# Side-chain preferences at a nanobody interface with an antibiotic biosynthesis monooxygenase

The target is an antibiotic biosynthesis monooxygenase from Roseobacteraceae: MQDTTQNHVMETVLFKLKDGVTTDAFLKAAEASVTYVENCSGFISRRLSGAAGTQWVETIEWASLADAEAASAGLAAAEGIGDFLAAVDETSVAMHHTQVQLSLR

The starting binder is a nanobody (VHH) of 117 residues: EVQLVESGGGLVQPGGSLRLSCAASGGTSSIGAIGWFRQAPGKEREFVAAIARRSGDTAYADSVKGRFTISADNSKNTAYLQMNSLKPEDTAVYYCAKVEYLGLGDWGQGTLVTVSS

Co-folded model of the target and the binder:
Amino acid sequence: MQDTTQNHVMETVLFKLKDGVTTDAFLKAAEASVTYVENCSGFISRRLSGAAGTQWVETIEWASLADAEAASAGLAAAEGIGDFLAAVDETSVAMHHTQVQLSLR
Amino acid sequence: EVQLVESGGGLVQPGGSLRLSCAASGGTSSIGAIGWFRQAPGKEREFVAAIARRSGDTAYADSVKGRFTISADNSKNTAYLQMNSLKPEDTAVYYCAKVEYLGLGDWGQGTLVTVSS
Repeated sequence: MQDTTQNHVMETVLFKLKDGVTTDAFLKAAEASVTYVENCSGFISRRLSGAAGTQWVETIEWASLADAEAASAGLAAAEGIGDFLAAVDETSVAMHHTQVQLSLR
Repeated sequence: EVQLVESGGGLVQPGGSLRLSCAASGGTSSIGAIGWFRQAPGKEREFVAAIARRSGDTAYADSVKGRFTISADNSKNTAYLQMNSLKPEDTAVYYCAKVEYLGLGDWGQGTLVTVSS
């Protein structure tokens, strides 16, 4: 029995890349985000999916909503994050926090 | 439906101080983090500082660390940016926004800070 979902929050971020940004360039820029997110308090798991010219989806599981919000507050100050943030079309971003209700495996 | 209004800008001499306010209204219970950004003439908007309301965690751009302090008064739904030891390079329009992981909520109208001798 897993009790890992009691306060866990899924952070789902939907976004598109700016015109001209390739998948490879974006994934290289995302390396700074990997270091940042892995060291945030409450981080559990992350998946980032998409391709240039399409919808991207990022999901991050956090131990709590407060952890997710703290990570959001600190992202822009993260070392080396500028290229990652600059690649995203900020007008396309939608973010949702949902409580984990069911987790299998 | 969250509205953010900045205030507190003005003209100040180098070395001076100003305190900016970001007052939130509307559906403010959905605000998890608030940030300050600034845009100087001819430059891109840049991050200044952010605070997570629930945890109190803060983050700062390297250029303002030790000089600027962000705080929040959750009972007033207001965030503050205390700016000390101001330099001419801090001259910009300052904006507050709801901060999300990769994006920002609606921007306020901005408040002009001019640091000039």

Residues are numbered sequentially along each chain, without an antibody numbering scheme. All structures and binding effects described here come from calculation, not experiment.

The site has two adjoining parts. A helical stretch of the target, from L65 to A77, offers an alanine-rich face with the acidic E69 on it. Here the binder places A33 of CDR1, F47 of the framework, and A50, A52, R54 and D57 of CDR2. Beside it lies a largely hydrophobic pocket formed by target residues including V13, F15, V37, I60, L75 and F84, with the charged R46 and E58 alongside and V93 and M95 at the rim. The binder's CDR3 meets this part through E100, Y101 and L102.

Each mutant is made from, and compared with, the working design, which is the best design found up to that point.

## CDR1 on the helix and CDR3 at the pocket

The CDR1 mutation G32S is predicted to impair binding. Glycine only grazes target E69, whereas serine rests against it. The added contact does not explain the result, although the loop may depend on the backbone freedom of glycine. G32 is retained.

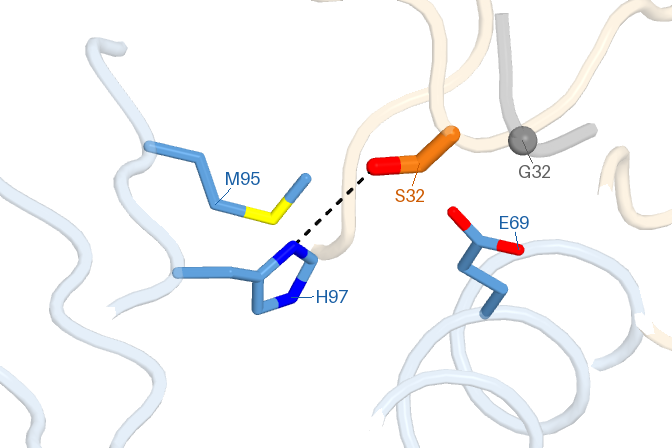
G32S near target E69, M95 and H97, with the old side chain in gray, the new one in orange and target residues in blue. In every panel, a dashed line is a polar contact in that particular model; the discussion ignores those that don't recur across predictions.

E100T, in CDR3, is strongly disfavored by the calculation. The glutamate lies against target M95, but with threonine the binder cannot be placed reliably, so there are no new contacts to compare. A short side chain that branches next to the backbone may suit this loop poorly, and the mutation is dropped.

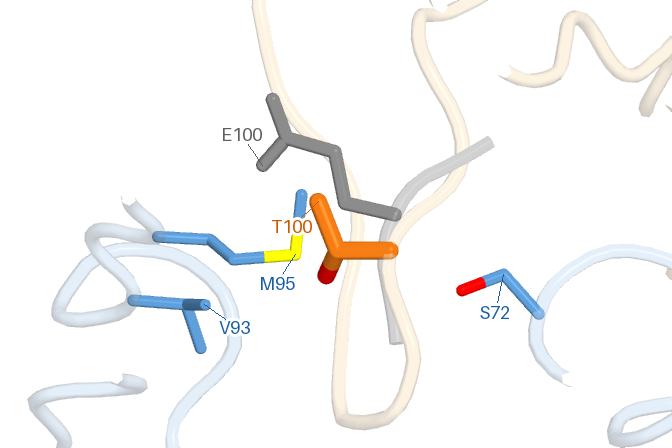
E100T with target S72, V93 and M95.

A mutant combining G32L in CDR1 with L102Y in CDR3 is a far poorer predicted binder. In the working design, G32 lies at the edge of target E69, and L102 nestles among target V13, F15, F84 and V93. The mutant yields no trustworthy model of the complex and is set aside. Tyrosine may be too large or polar for the leucine's place, but either mutation could be responsible.

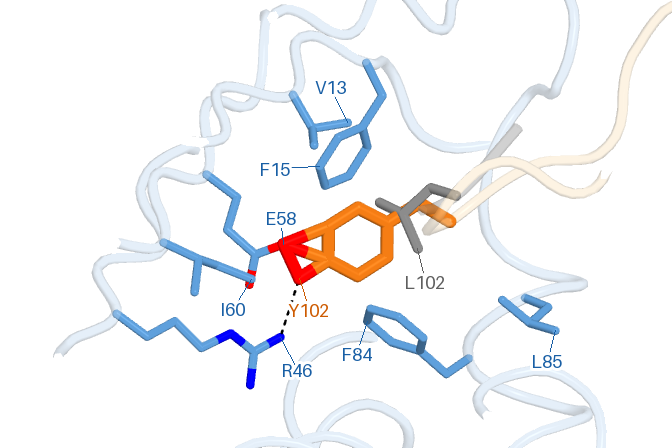
L102Y among target residues including V13, F15 and F84.

With G32E and A33V together in CDR1, predicted binding is reduced. Valine keeps the alanine's contact with target A73 and extends to E69, while the new glutamate presses against that same acidic residue, where repulsion is plausible. Binder A52 and R54 lose touch with target A70 and L65, respectively, and Y101 loses its backbone hydrogen bond to target S72. The pair is not adopted.

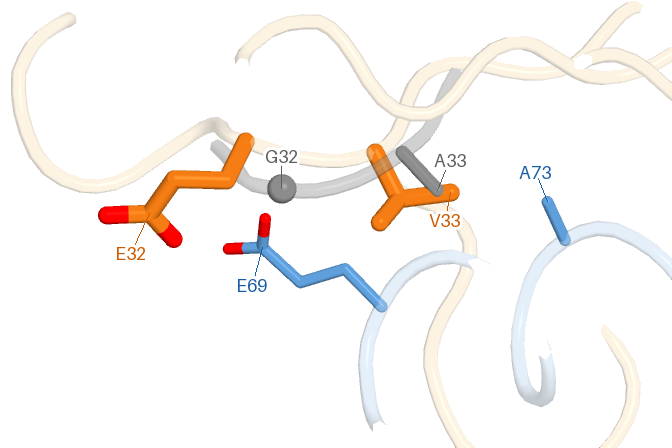
G32E and A33V beside target E69 and A73.

The CDR3 mutant Y101R is expected to be a much weaker binder. Tyrosine lies against target V13, V37, E58, I60 and L75, whereas arginine leaves the binding arrangement uncertain. Although target E58 offers an opposite charge, a flexible cation is probably a poor substitute for a ring in such nonpolar surroundings. The starting sequence remains the working design.

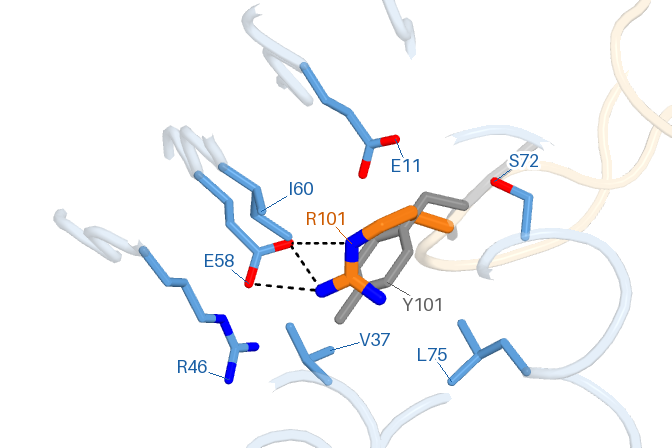
Y101R with target residues including V37, E58, I60 and L75.

A33V alone is predicted to improve binding. The larger side chain spans target E69 and A73, where alanine reaches only A73, and probably fits the helix more snugly. Binder Y101 gains a hydrogen bond to target E58, while the contacts of binder A52, R54 and Y101 with target A70, L65 and V37, respectively, lapse. V33 is carried forward, and the comparison points to G32E as the harmful member of the earlier pair.

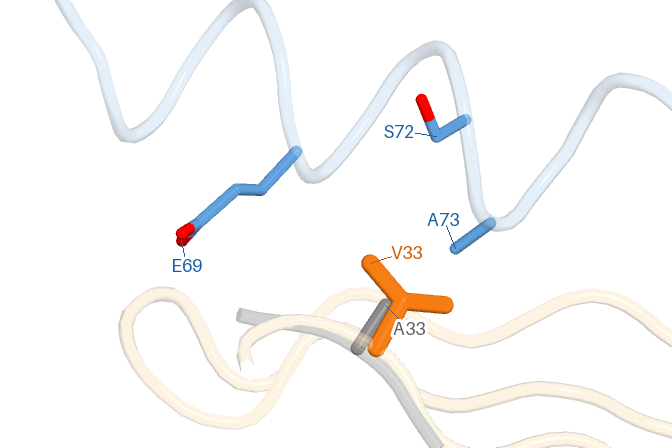
A33V against target E69, S72 and A73.

## CDR3 in the pocket and along its rim

The double mutation E100G and Y101W is favored by the calculation. Glycine gives up most of the glutamate's contact with target M95. Tryptophan keeps the tyrosine's contacts with target V13, E58, I60 and L75 and also reaches E11, Y36, V37, A71 and S72. The hydrogen bond to target E58 persists, one to R46 disappears, and the backbone bond to S72 returns. The larger ring plausibly fills the pocket better, and glycine may help the loop accommodate it, but their contributions are not separated. Both enter the working design.

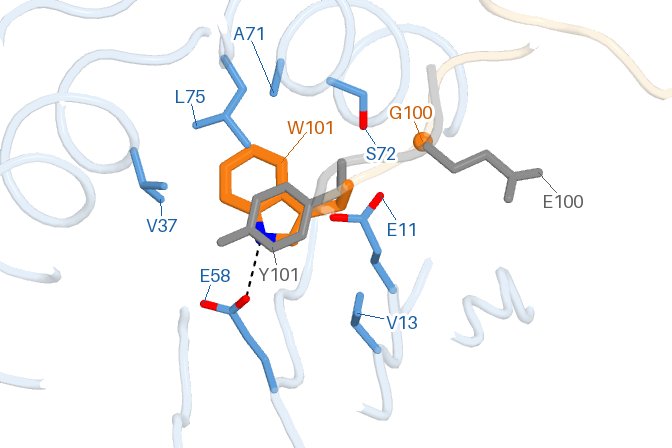
E100G and Y101W with target residues including E11, V13, E58 and S72.

Predicted binding falls sharply with V99Y and L102A. Position 99 merely trades a glancing contact with target S72 for one with M95. Alanine makes no lasting contact where leucine meets target V13, F15, F84, V88 and V93, and binder W101 leaves target E11, Y36 and V37 while picking up F84. An emptied hydrophobic site is a likely cause, though the tyrosine may contribute. Neither mutation is kept.

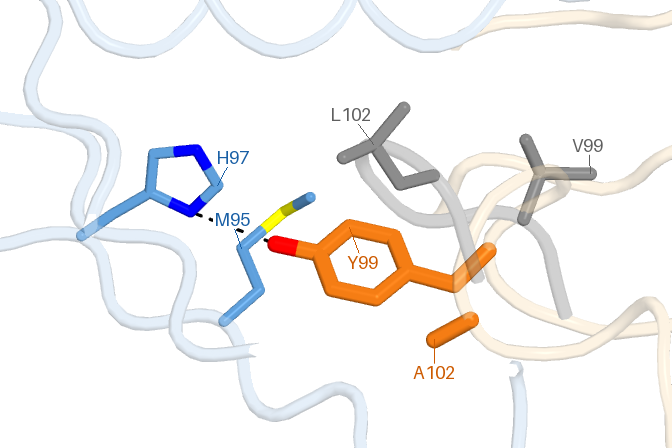
V99Y and L102A near target M95 and H97, with the old binder superimposed on the new pose.

G103F gives a better predicted binder. Glycine scarcely reaches target V93, whereas phenylalanine lies across both V93 and M95, presumably burying nonpolar surface at the rim. A salt bridge also forms between binder framework residue R45 and target E90. F103 joins V33, G100 and W101 in the working design.

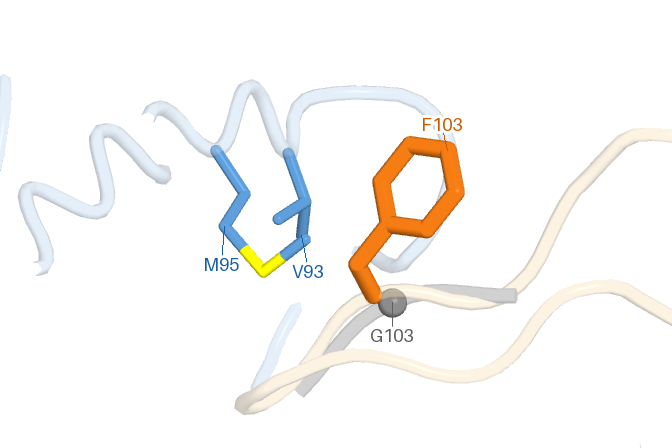
G103F beside target V93 and M95.

W101H is predicted to impair binding severely. Histidine makes backbone hydrogen bonds to target E11 and S72 and reaches W62, but it lacks the tryptophan's contacts with target V13, Y36 and L75 and its hydrogen bond to E58. The binder shifts, and CDR2 loses contacts with target A66, A70 and A73. The smaller, more polar ring seems unable to fill the pocket and hold the binder in register, so W101 stays.

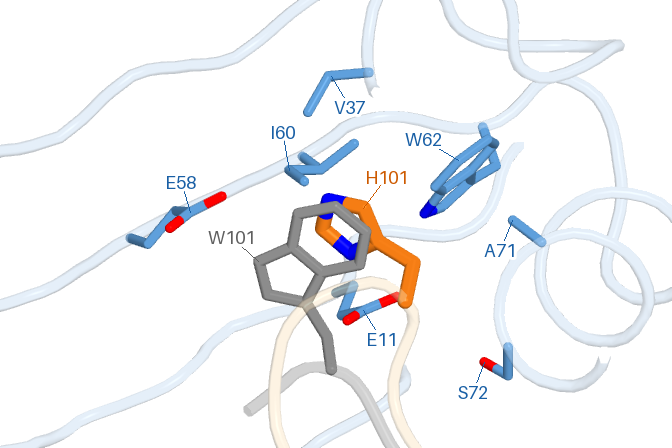
W101H among target residues including E11, E58, W62 and S72.

## CDR2 on the helix and the CDR3 neighbors of W101

The pairing of S55D in CDR2 with L104T in CDR3 is disfavored by the calculation. Aspartate, like serine, only skims target A66 and A70. Threonine forms a hydrogen bond to target E90, which leucine hardly contacts, but the salt bridge from binder R45 to E90 is lost. This may be a poor exchange, although the added negative charge at position 55 could also matter. Both mutations are discarded.

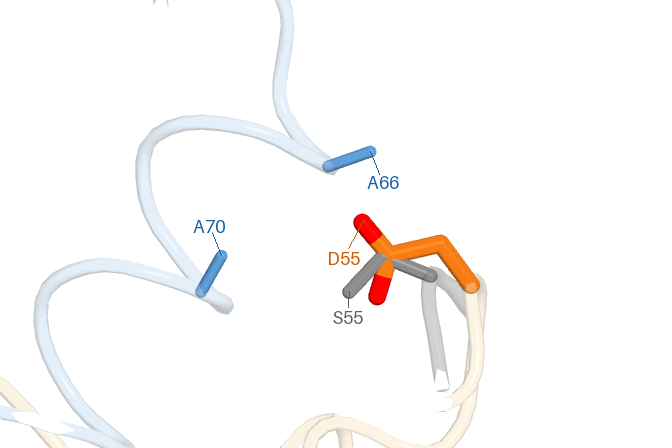
S55D near target A66 and A70.

A mutant carrying R54F in CDR2 and V99N in CDR3 is expected to be a far weaker binder. Arginine rests on target A66 and forms a salt bridge with E69, whereas phenylalanine merely brushes E69. Position 99 stays peripheral, moving from target S72 toward M95. The pocket contacts also rearrange, with binder W101 losing target Y36, V37 and its hydrogen bond to E58. Loss of the charge pair is a reasonable explanation, but it is not isolated from V99N. The working design stands.

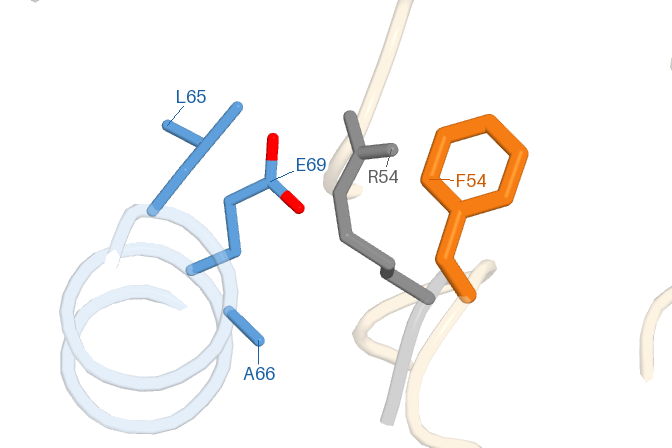
R54F with target L65, A66 and E69.

With G100R in CDR3, predicted binding is greatly reduced. Arginine lies against target M95, which glycine only grazes, but binder W101 loses target Y36 and V37, and binder R45 loses its salt bridge to E90. A bulky side chain here appears to gain local contact by disturbing more valuable ones, and glycine is kept.

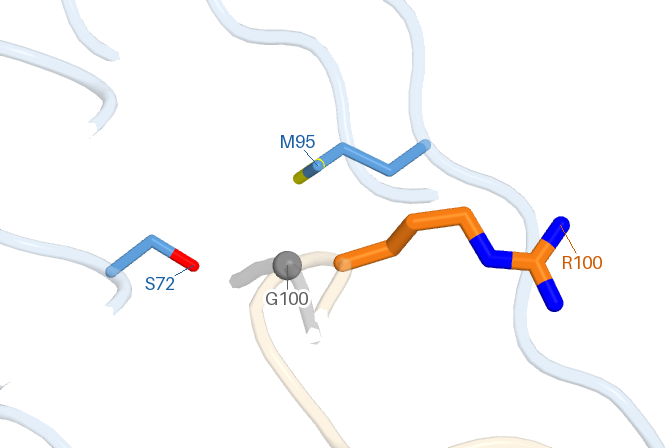
G100R beside target S72 and M95.

The CDR2 mutant A59Q is a poorer predicted binder. Alanine sits at the fringe of target A73, G74 and A77, and glutamine makes fuller contact with G74 and A77. The contacts offer no reason for the decline. A59 is retained.

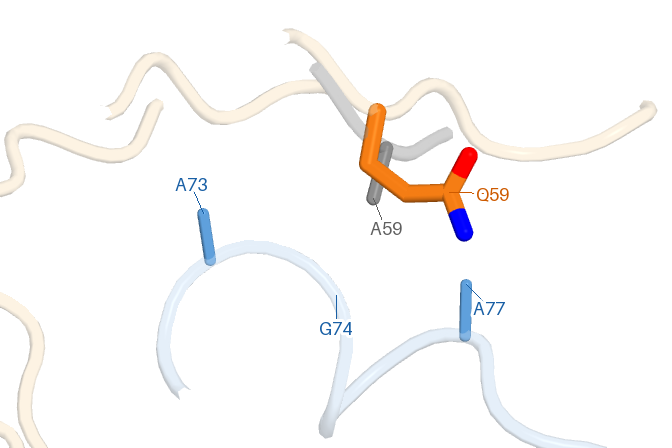
A59Q facing target A73, G74 and A77.

The CDR3 mutations L102R and L104I are together strongly disfavored by the calculation. Arginine keeps the leucine's contact with target F84 but gives up V13, F15 and V88. It forms a salt bridge with target E58 while coming close to the positively charged R46. Isoleucine remains marginal, near target L85 and E90, and binder R45 and R54 lose their contacts with target E90 and A66, respectively. The new charge pair probably cannot repay the lost hydrophobic packing and nearby repulsion, though L104I may share the blame. Neither is adopted.

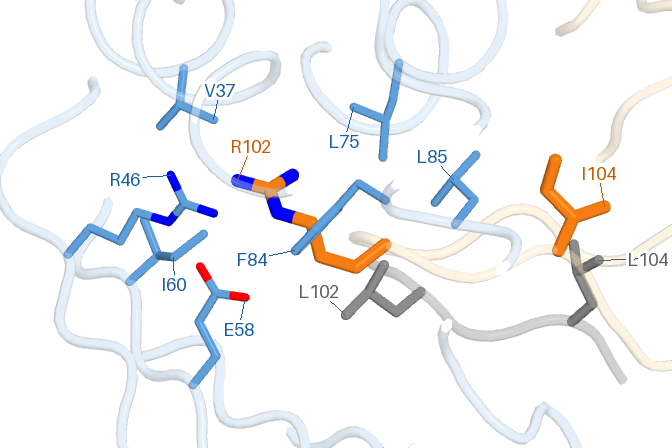
L102R and L104I with target residues including R46, E58, F84 and L85.

S55F and D57S, both in CDR2, are predicted to impair binding. Phenylalanine covers target L65, A66 and E69, where the original serine makes little contact, and position 57 still touches target A70. Binder R54 loses its contact with target A66, suggesting that the ring competes for the same surface, although removing the aspartate may also count. The pair is dropped.

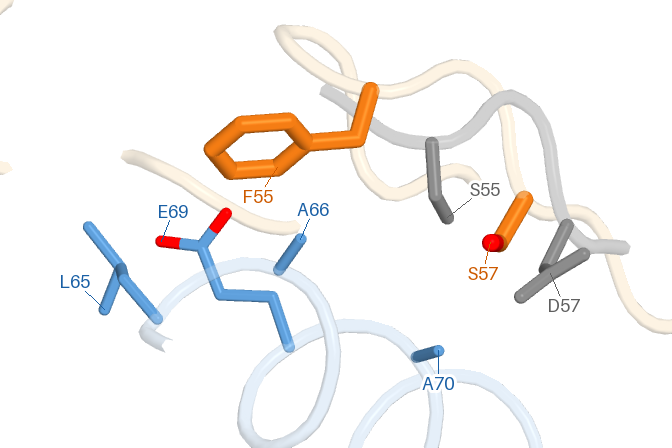
S55F and D57S along target L65, A66, E69 and A70.

The CDR3 mutant F103V is expected to be a weaker binder. Valine touches the same target residues, V93 and M95, but presumably covers less of them than the aromatic ring does. Phenylalanine remains in place.

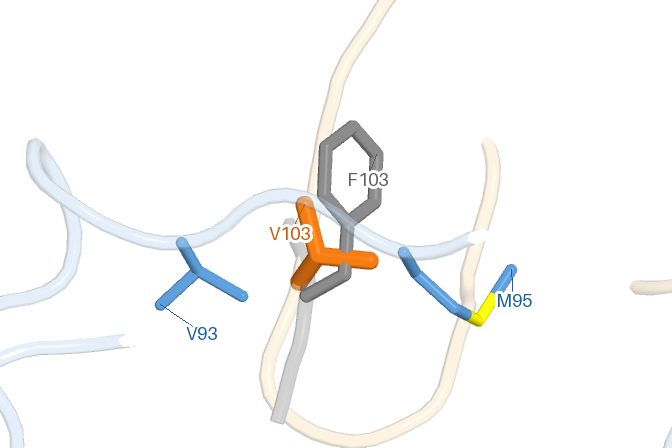
F103V with target V93 and M95.

With S55R in CDR2, predicted binding is essentially unchanged. Where serine only skirts the helix, arginine rests on target A66 and forms a salt bridge with D67. At this probably exposed edge, the cost of desolvating and ordering a long side chain may cancel the gain. S55 is kept.

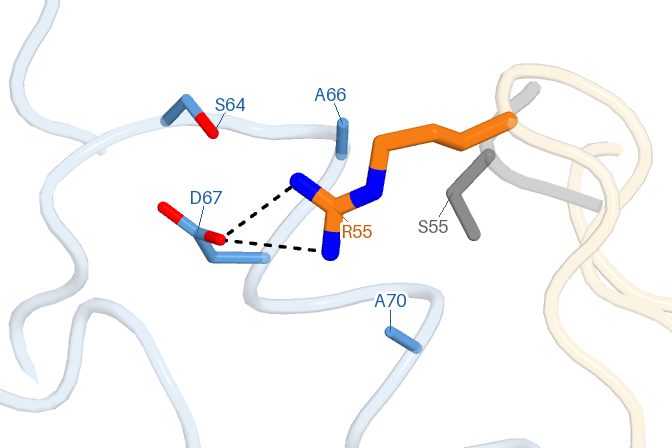
S55R near target S64, A66, D67 and A70.

## The interface as a whole

The best design carries A33V, E100G, Y101W and G103F. It is a far better predicted binder than the starting nanobody, and its interface is modelled with confidence.

Its sequence is: EVQLVESGGGLVQPGGSLRLSCAASGGTSSIGVIGWFRQAPGKEREFVAAIARRSGDTAYADSVKGRFTISADNSKNTAYLQMNSLKPEDTAVYYCAKVGWLFLGDWGQGTLVTVSS

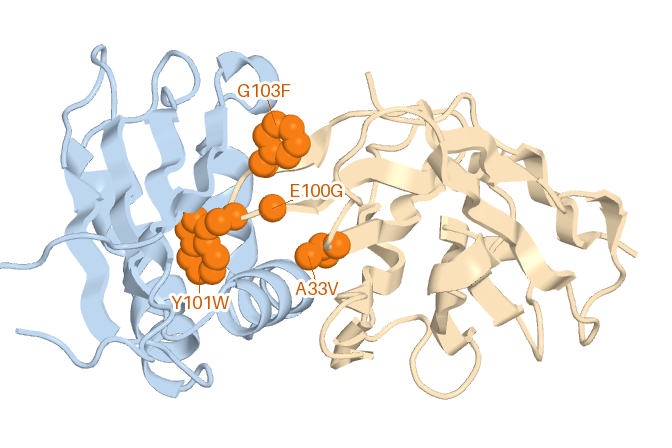
The final complex, with the target in pale blue, the binder in pale orange and the side chains that differ from the start as orange spheres.

The predictions favor a hydrophobic run at binder positions 101 to 103. Position 101 suits a large aromatic side chain that fills the pocket and donates a hydrogen bond to target E58, with tryptophan next to G100 the best combination tried. Position 102 suits leucine against target V13, F15 and F84, although its alternatives appear only in double mutants. At 103, phenylalanine is preferred to glycine or valine over target V93 and M95.

Along the target helix, the predictions favor a compact nonpolar valine at binder position 33, with glycine at 32 and alanine at 59. The favored model also keeps binder F47 against target A76 and A77, and pairs binder R54 and R45 with target E69 and E90.

They argue against arginine or histidine at 101, threonine or arginine at 100, and an acidic residue at 32 beside target E69. Less directly, they discourage shrinking, enlarging or charging L102 and replacing R54 with a nonpolar ring. The extra contacts tried at the margins, at binder positions 32, 55 and 59, bring no predicted gain, even when they include a salt bridge.